The target is an acyltransferase from the Terrabacteria group.

Target sequence: MTKKFWYILYLIFGAHLPTSSRFSPAKKIRRFFSRRIVAYQGDNVNIEKNASFTPALKIGDWSGIGINCEVNGPVTIGKYVMMGPEVVIYTSGHNFERTDIPMQQQGSSETKPVFIDDDVWIGRRAIIMPGVHIGKGCVVGAGAVVTKDVPDYCVVGGVPAKILKRREENCNEGE

Starting minibinder sequence: MKAEIWARDKDEGFSFPIFMFEAPSIEAAKAIAEEVWESVKGDPDVESLELYVGGQEFIFPVN

A model of the two together, with the target as the first chain:
Amino acid sequence: MTKKFWYILYLIFGAHLPTSSRFSPAKKIRRFFSRRIVAYQGDNVNIEKNASFTPALKIGDWSGIGINCEVNGPVTIGKYVMMGPEVVIYTSGHNFERTDIPMQQQGSSETKPVFIDDDVWIGRRAIIMPGVHIGKGCVVGAGAVVTKDVPDYCVVGGVPAKILKRREENCNEGE
Amino acid sequence: MKAEIWARDKDEGFSFPIFMFEAPSIEAAKAIAEEVWESVKGDPDVESLELYVGGQEFIFPVN
């Protein structure tokens, strides 16, 4: 059976099951289907209710995709990634540079993969733009729109997201 | 005839439906279930598949 066919079965039998917190078997049911679909799936992955993803997804051990998330196109997610509800990840868009024809006639932009390294926490309703690399140990604030790479161990927030602080700095050094 | 394939969880022992289809015969349904088993065997969460068709149950892998 093809990956597209497995995705249809996921939609029928897995996606709409209650959240894993309300019905614990749902976690194993949804990850059974996603394992047949995604490019790579590590151990103990949690795909939450109504999460959408593609065959290009790679997701590492102990990571999850939250309730109603949309993970579009080639996204690589490391280990221990927490993704809150309603996060959207884009890897392409529409071309818009020409003004002499409608944008819908300009086609899709070049696909730019997104990378989310280990131990990242992505807050509810964050949006990750094409080509972004989020470094290890980062926190992305709720509702943030991340348009640029985030260095390791940074906390970012806002629209567009900006670095608010770094986690690895010793707090008693007060920088 | 209506056929259902269920997967049985290795650790917790619950079963859940993964595919429902129409088959022209029990033998046709068993062939489809064998193909599904070949694609899912080795999954760390799956102990077996259960095919329900014609009022009968068939377990995969077959002994």
């Amino acid at each position: 059976m093809t990956k597209k066919f497995w995705y249809i079965l996921y939609l029928i039998f897995g996606a709409h099951l209650p959240t894993s917190s309300r019905f614990s078997p749902a976690k194993k049911i949804r990850r059974f289907f996603s394992r047949r679909i995604v490019a790579y799936q590590g151990d103990n992955v949690n795909i939450e209710k109504n999460a959408s993803f593609t065959p290009a997804l790679k997701i590492g051990d102990w990571s999850g995709i939250g309730i109603n998330c949309e993970v579009n196109g080639p996204v690589t997610i490391g280990k221990y990634v927490m993704m809150g509800p309603e996060v959207v990840i884009y890897t392409s868009g529409h071309n818009f540079e020409r003004t002499d024809i409608p944008m819908q006639q300009q086609g899709s932009s070049e696909t730019k993969p997104v990378f989310i390294d280990d131990d990242v926490w992505i807050g509810r309703r964050a949006i990750i733009m094409p080509g972004v690399h989020i470094g290890k140990g980062c926190v992305v604030g709720a509702g943030a729109v991340v348009t640029k790479d985030v260095p390791d161990y940074c906390v970012v927030g806002g629209v567009p997201a900006k670095i608010l602080k770094r986690r690895e700095e010793n707090c008693n050094e007060g920088e | 005839m209506k056929a259902e394939i269920w997967a049985r969880d290795k650790d917790e022992g619950f079963s859940f439906p993964i595919f429902m289809f129409e088959a022209p015969s029990i033998e046709a349904a068993k062939a489809i279930a064998e193909e599904v088993w070949e694609s899912v065997k080795g999954d760390p969460d799956v102990e077996s598949l259960e095919l329900y068709v014609g009022g009968q149950e068939f377990i995969f892998p077959v002994n």

All structures and binding effects described here come from computational models, and none is an experimental measurement.

The first step is I18->E, in the binder's second strand, where the isoleucine rests against the target's F32 and F33. The change is predicted to impair binding severely. The variant cannot be placed on the target with confidence, so its contacts are unknown. Glutamate probably pays a high price for giving up water beside aromatic rings that offer its charge no partner. The parent sequence, meaning the best design so far, keeps I18.

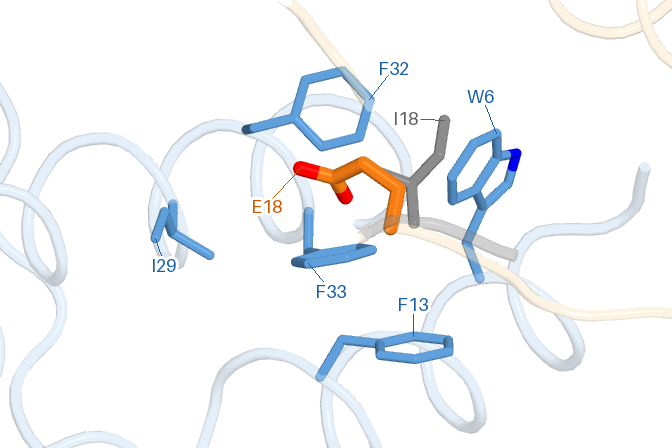
I18->E with the variant laid onto the earlier design's pose, showing the old side chain in gray, the new one in orange, and target residues W6, F13, I29, F32 and F33 in blue. These views use one predicted model apiece and draw its polar contacts as dashes; a bond that most other predictions lack is treated as absent in the text.

Next door on the same strand, P17->L replaces a proline that touches the target's F13. The swap is predicted to be harmless, though it brings no gain. Leucine meets F13 too, which suggests that this contact needs a nonpolar surface more than it needs proline's rigid ring. The parent sequence is unchanged.

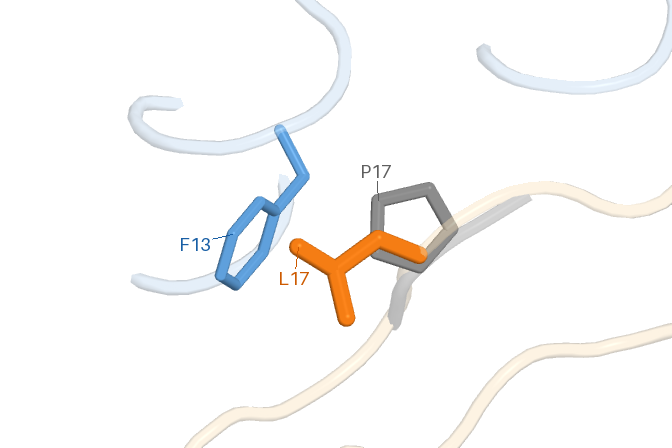
P17->L beside the target's F13.

F14->R alters another residue of the second strand, a phenylalanine lying against P25, K28 and I29 of the target. This variant is predicted to bind far worse, and no reliable model of its complex emerges. A flat, nonpolar ring suits proline, isoleucine and the hydrocarbon stem of a lysine. Arginine likely covers that surface poorly, and it also brings a positive charge close to K28. F14 stays.

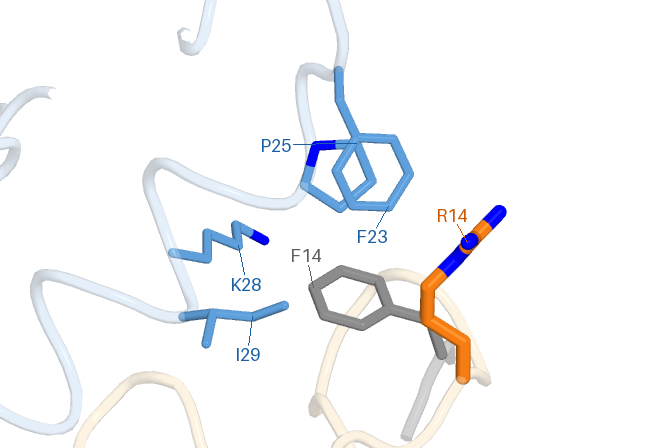
F14->R with target residues F23, P25, K28 and I29.

The step S39->D moves to the binder's first helix, where the serine only grazes the target's W6 and R36. It is predicted to improve binding. The aspartate sits against W6 and forms hydrogen bonds with both that tryptophan and the backbone of the target's M1. Nearby, the binder's V36 gains contact with W6 and its D43 with the target's R35, while its V40 loses touch with R36. A carboxylate is a good acceptor for indole and backbone NH groups, so the new hydrogen bonds are the likely source of the gain. D39 enters the parent sequence.

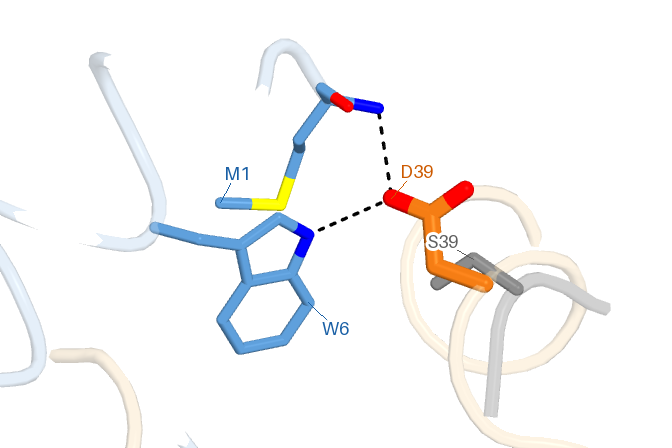
S39->D with the target's M1 and W6.

One residue along the helix, V40->A trims a valine that contacts the target's W6 and F32. The resulting design is predicted to bind worse. Alanine keeps F32 but no longer reaches W6. It and the binder's D39 each pick up a backbone hydrogen bond with the target's R36, and the binder's F19 and V36 now touch the target's M1. The lost tryptophan contact may matter in this particular model, but with so many accompanying shifts the cause is unclear. V40 is retained.

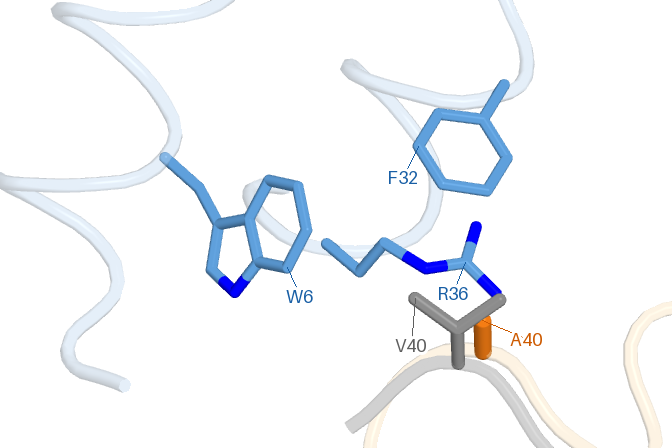
V40->A among target residues W6, F32 and R36.

I18->N returns to the strand isoleucine that leans on the target's F32 and F33. Asparagine is predicted to be very harmful, and the modelled binder finds no dependable position on the target. This side chain is neutral and close to isoleucine in size, so charge alone is unlikely to explain the earlier glutamate result. Taken together, the substitutions suggest that this aromatic patch needs a hydrophobic partner. The parent sequence keeps its isoleucine.

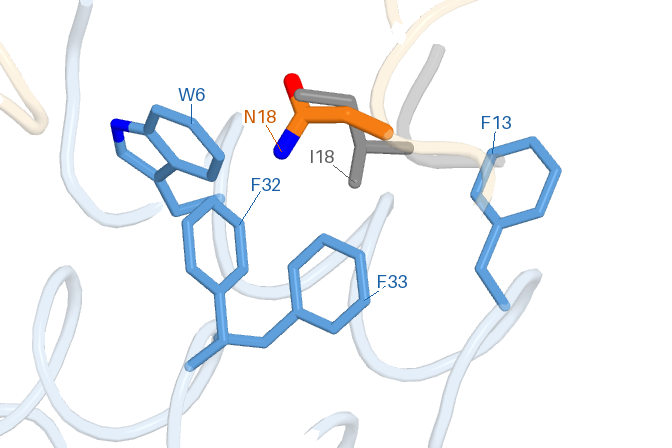
I18->N with target residues W6, F13, F32 and F33.

With D39->W, a large aromatic residue replaces the helix aspartate that touches the target's W6 and hydrogen bonds to it and to the M1 backbone. Binding is predicted to be much worse. The new tryptophan still lies against W6, but both hydrogen bonds disappear. The binder also loses the contacts of A7, F19 and V36 with the target's F32, L9 and W6, respectively, although its E12 gains a salt bridge to K28 and its V40 reaches R36. Extra bulk apparently cannot stand in for a hydrogen bond acceptor here, and D39 is kept.

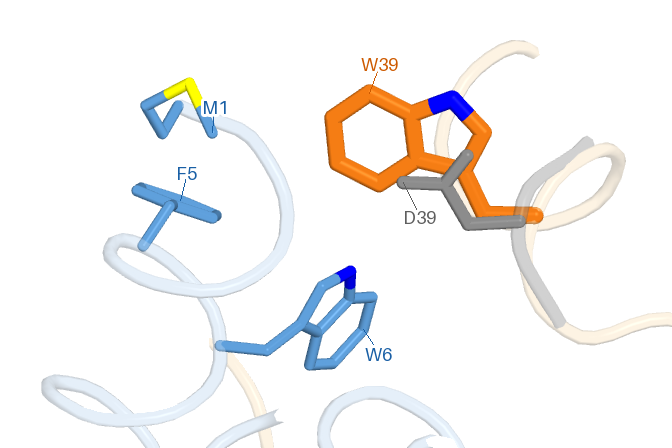
D39->W with the target's M1, F5 and W6.

Y52->H lies in the binder's third strand, at a tyrosine with no consistent contact with the target. This change is predicted to be helpful. Histidine makes no lasting contact either, and the only difference seen at the interface is that the binder's A7 leaves the target's F32. The contacts do not explain the gain, though an indirect effect on the binder's own fold is possible. The parent sequence now carries H52 along with D39.

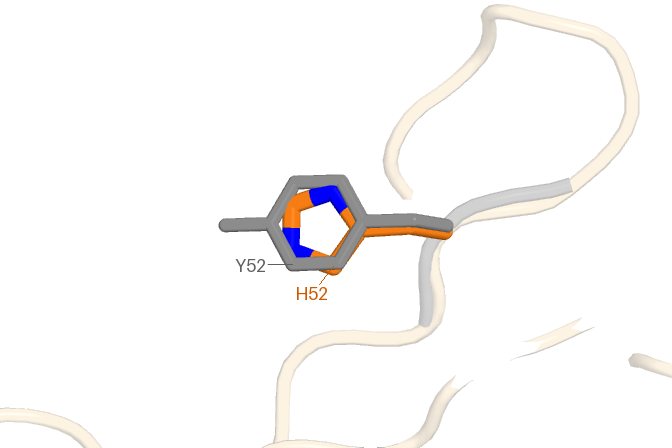
Y52->H, with no target residue near enough to be drawn.

V40->I adds a carbon to the helix valine that meets the target's W6 and F32. The design is predicted to bind about as well as before. Isoleucine preserves those contacts and extends to the target's R36, while the binder's V36 and D39 stop packing against W6. The added contact may simply be offset by what the neighbors give up. Valine remains in the parent sequence.

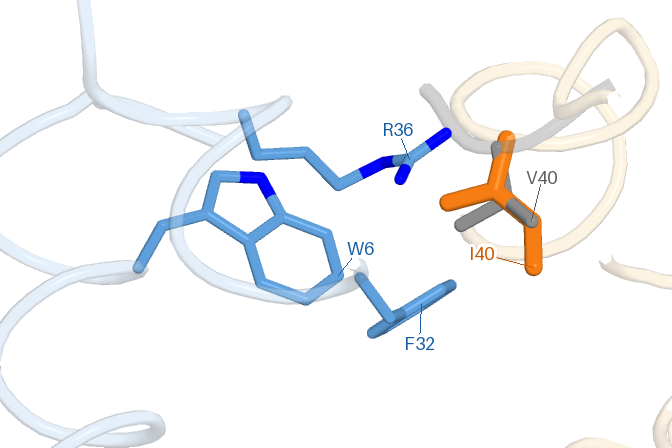
V40->I with target residues W6, F32 and R36.

In a binder loop, E12->P replaces a glutamate that just brushes the target's K28. No real change in binding is predicted. Proline has no stable contact with the target. Elsewhere, the binder's A7 meets F32 and its E35 meets the target's M1, while its D9 no longer packs against K28. The glutamate seems dispensable, perhaps because the binder's D9 and D11 already supply negative charge for that lysine. The change is not carried forward.

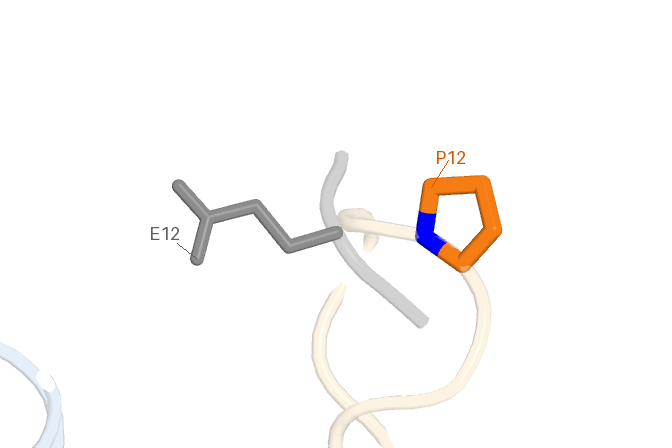
E12->P with the old binder laid onto the new pose and no target residue close enough to show.

F19->Y puts a hydroxyl on the second-strand phenylalanine that lies against the target's F5 and L9. It is predicted to leave binding essentially as it was. Tyrosine holds on to both partners and also reaches the target's M1. The binder's E35 touches M1 as well, and D39 adds a backbone hydrogen bond with the target's R36. The shared ring probably does the useful work, and the longer contact list brings no predicted benefit. F19 stays.

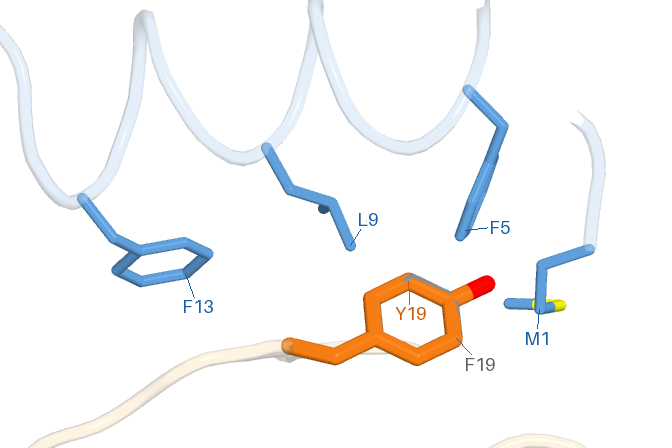
F19->Y with the target's M1, F5, L9 and F13.

The next step, F14->W, enlarges the ring that covers P25, K28 and I29 of the target. Tryptophan is predicted to be harmless, with no advantage over the parent sequence. It covers the same residues. Packing against K28 passes from the binder's D9 to its D45, and D39 gains the backbone hydrogen bond with R36. Set beside the arginine result, this suggests that the site favors an aromatic face and has some latitude in size. Phenylalanine is retained.

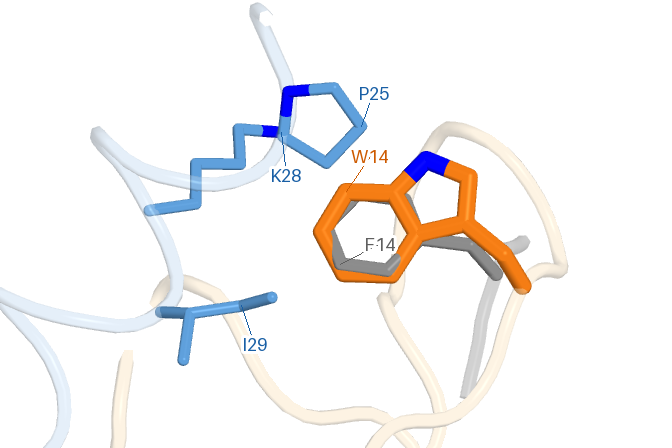
F14->W against target residues P25, K28 and I29.

V40->A is now made in the parent sequence that carries H52, where the valine still touches the target's W6 and F32. This time it is predicted to improve binding. Alanine again keeps F32 and gives up W6, while the binder's E35 gains contact with the target's M1 and D39 forms the backbone hydrogen bond with R36. Those additions also appeared with F19->Y without a predicted benefit, so they do not account for the reversal.

The only sequence difference from the earlier alanine variant is H52. The effect may depend on that background, or it may reflect variability in the predictions. In either case, contact between position 40 and W6 does not appear essential. A40 joins D39 and H52 in the parent sequence.

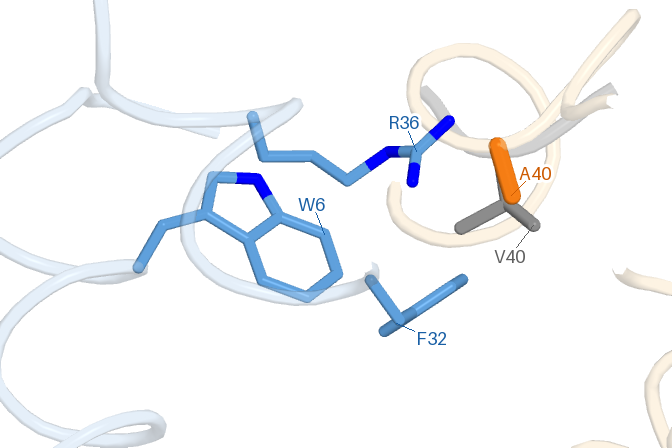
V40->A in the H52 background, with the target's W6, F32 and R36.

A40->L then places a longer, branched side chain where the helix alanine touches the target's F32. The variant is predicted to bind far worse. Leucine reaches W6, F32 and R36 of the target, but D39 loses its hydrogen bond to the M1 backbone, and the binder's E35 and V36 lose their contacts with M1 and W6, respectively. Isoleucine touched the same target residues and was tolerated, so size alone is an unlikely explanation. Leucine's different branching may shift the helix enough to disturb D39. A40 is kept.

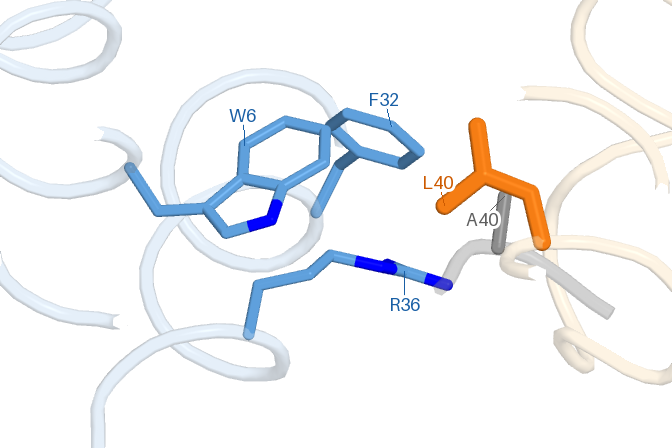
A40->L with target residues W6, F32 and R36.

D39->W is also tested in the A40 background. Here the aspartate packs against the target's M1 and W6, hydrogen bonds to W6 and the M1 backbone, and makes a backbone hydrogen bond with R36. The change is again predicted to impair binding greatly. Tryptophan preserves the packing and the R36 bond but loses the hydrogen bonds to M1 and W6, and the binder's E35 and V36 lose those same residues as partners. A similar result in both backgrounds strengthens the case that the aspartate's polar contacts matter, and it stays.

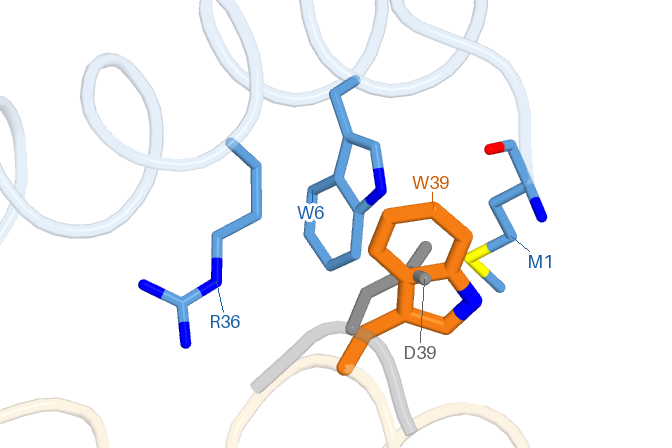
D39->W in the A40 background, with the target's M1, W6 and R36.

Back on the second strand, F16->L replaces a phenylalanine that rests on the target's I29 and F32. This is predicted to be highly harmful, and the complex can no longer be modelled with confidence. Leucine is hydrophobic too, so nonpolar character alone seems insufficient. The broad, flat ring probably fills the space between I29 and F32 in a way that a smaller, branched side chain cannot. The parent sequence keeps F16.

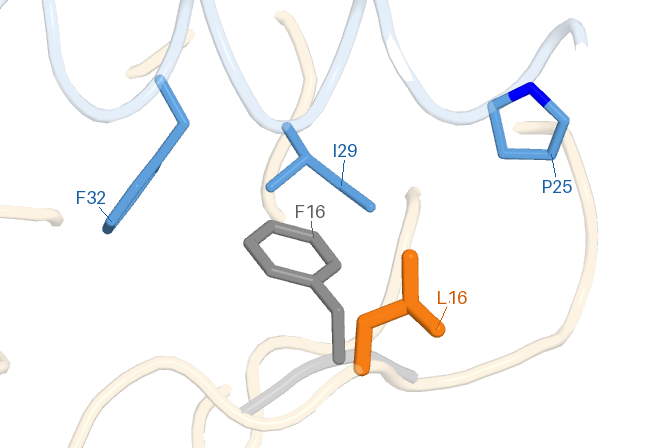
F16->L with target residues P25, I29 and F32.

D39->M puts a flexible, nonpolar side chain in place of the helix aspartate, with its hydrogen bonds to the target's M1, W6 and R36 and its packing on M1 and W6. Much worse binding is predicted. Like tryptophan, methionine retains the packing and the backbone bond with R36 but loses the hydrogen bonds to M1 and W6. The binder's E35 and V36 again lose their contacts. Since a slim side chain fares as poorly as a bulky one, the missing carboxylate is the likeliest common cause. D39 remains.

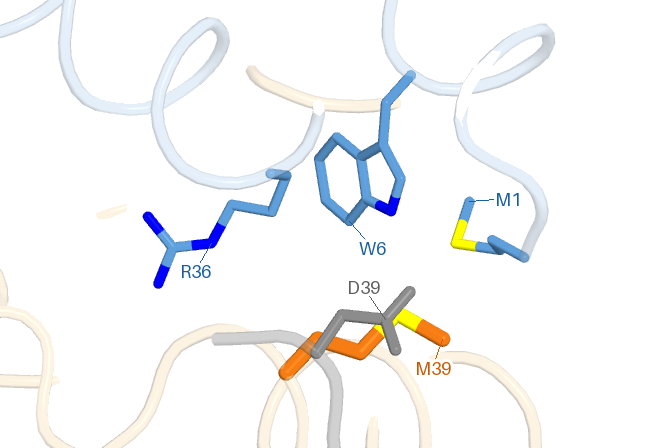
D39->M with the target's M1, W6 and R36.

In the binder's first strand, D9->E lengthens an aspartate that forms a salt bridge with the target's K28. Binding is predicted to stay about the same. Glutamate maintains the salt bridge and adds some packing against the lysine, whose flexible side chain can probably accommodate an acid of either length. The parent sequence keeps D9.

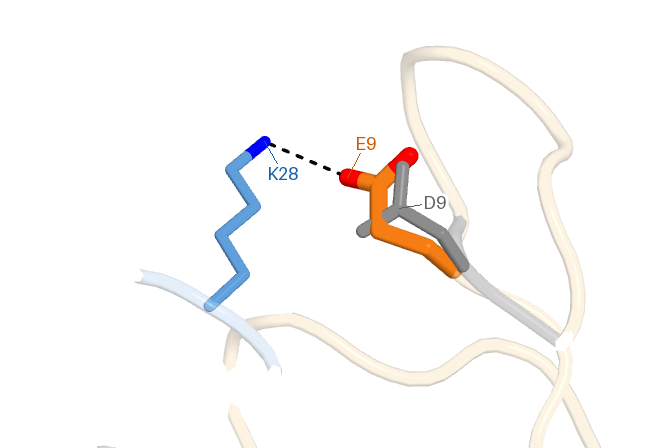
D9->E beside the target's K28.

The best design overall combines S39->D, V40->A and Y52->H. It is predicted to bind far better than the starting minibinder, and its interface is modelled with confidence.

Final sequence: MKAEIWARDKDEGFSFPIFMFEAPSIEAAKAIAEEVWEDAKGDPDVESLELHVGGQEFIFPVN

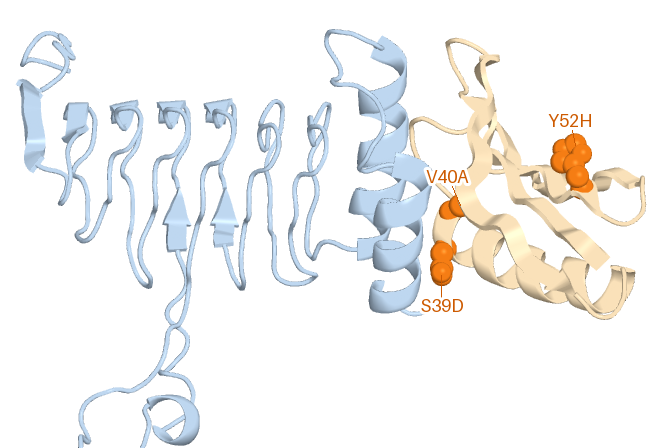
The whole final complex, with the target in pale blue, the binder in pale orange, and side chains that differ from the start as orange spheres.

For this target, the predictions favor a hydrophobic binder strand laid across a largely nonpolar helical surface. Binder position 14 suits phenylalanine or tryptophan over the target's P25, K28 and I29. Position 16 favors phenylalanine against I29 and F32, and position 18 a hydrophobic residue such as isoleucine against F32 and F33. There is some freedom at position 17, where proline or leucine meets F13, and at position 19, where phenylalanine or tyrosine covers F5 and L9.

On the binder's helix, the models favor aspartate at 39 to accept hydrogen bonds from the target's W6 and M1 backbone. Beside it, alanine at 40 does best when H52 is present, for reasons the contacts leave open, and valine and isoleucine are workable. Acidic binder residues also meet the target's positive charges, with D9 and D11 at K28, D45 at R31, and D43 at R35 and R36. Of these, only position 9 was varied, and either acid serves there.

The predictions argue against arginine at binder position 14, leucine at 16 or 40, polar or charged residues at 18, and any trade of the aspartate at 39 for a larger nonpolar side chain.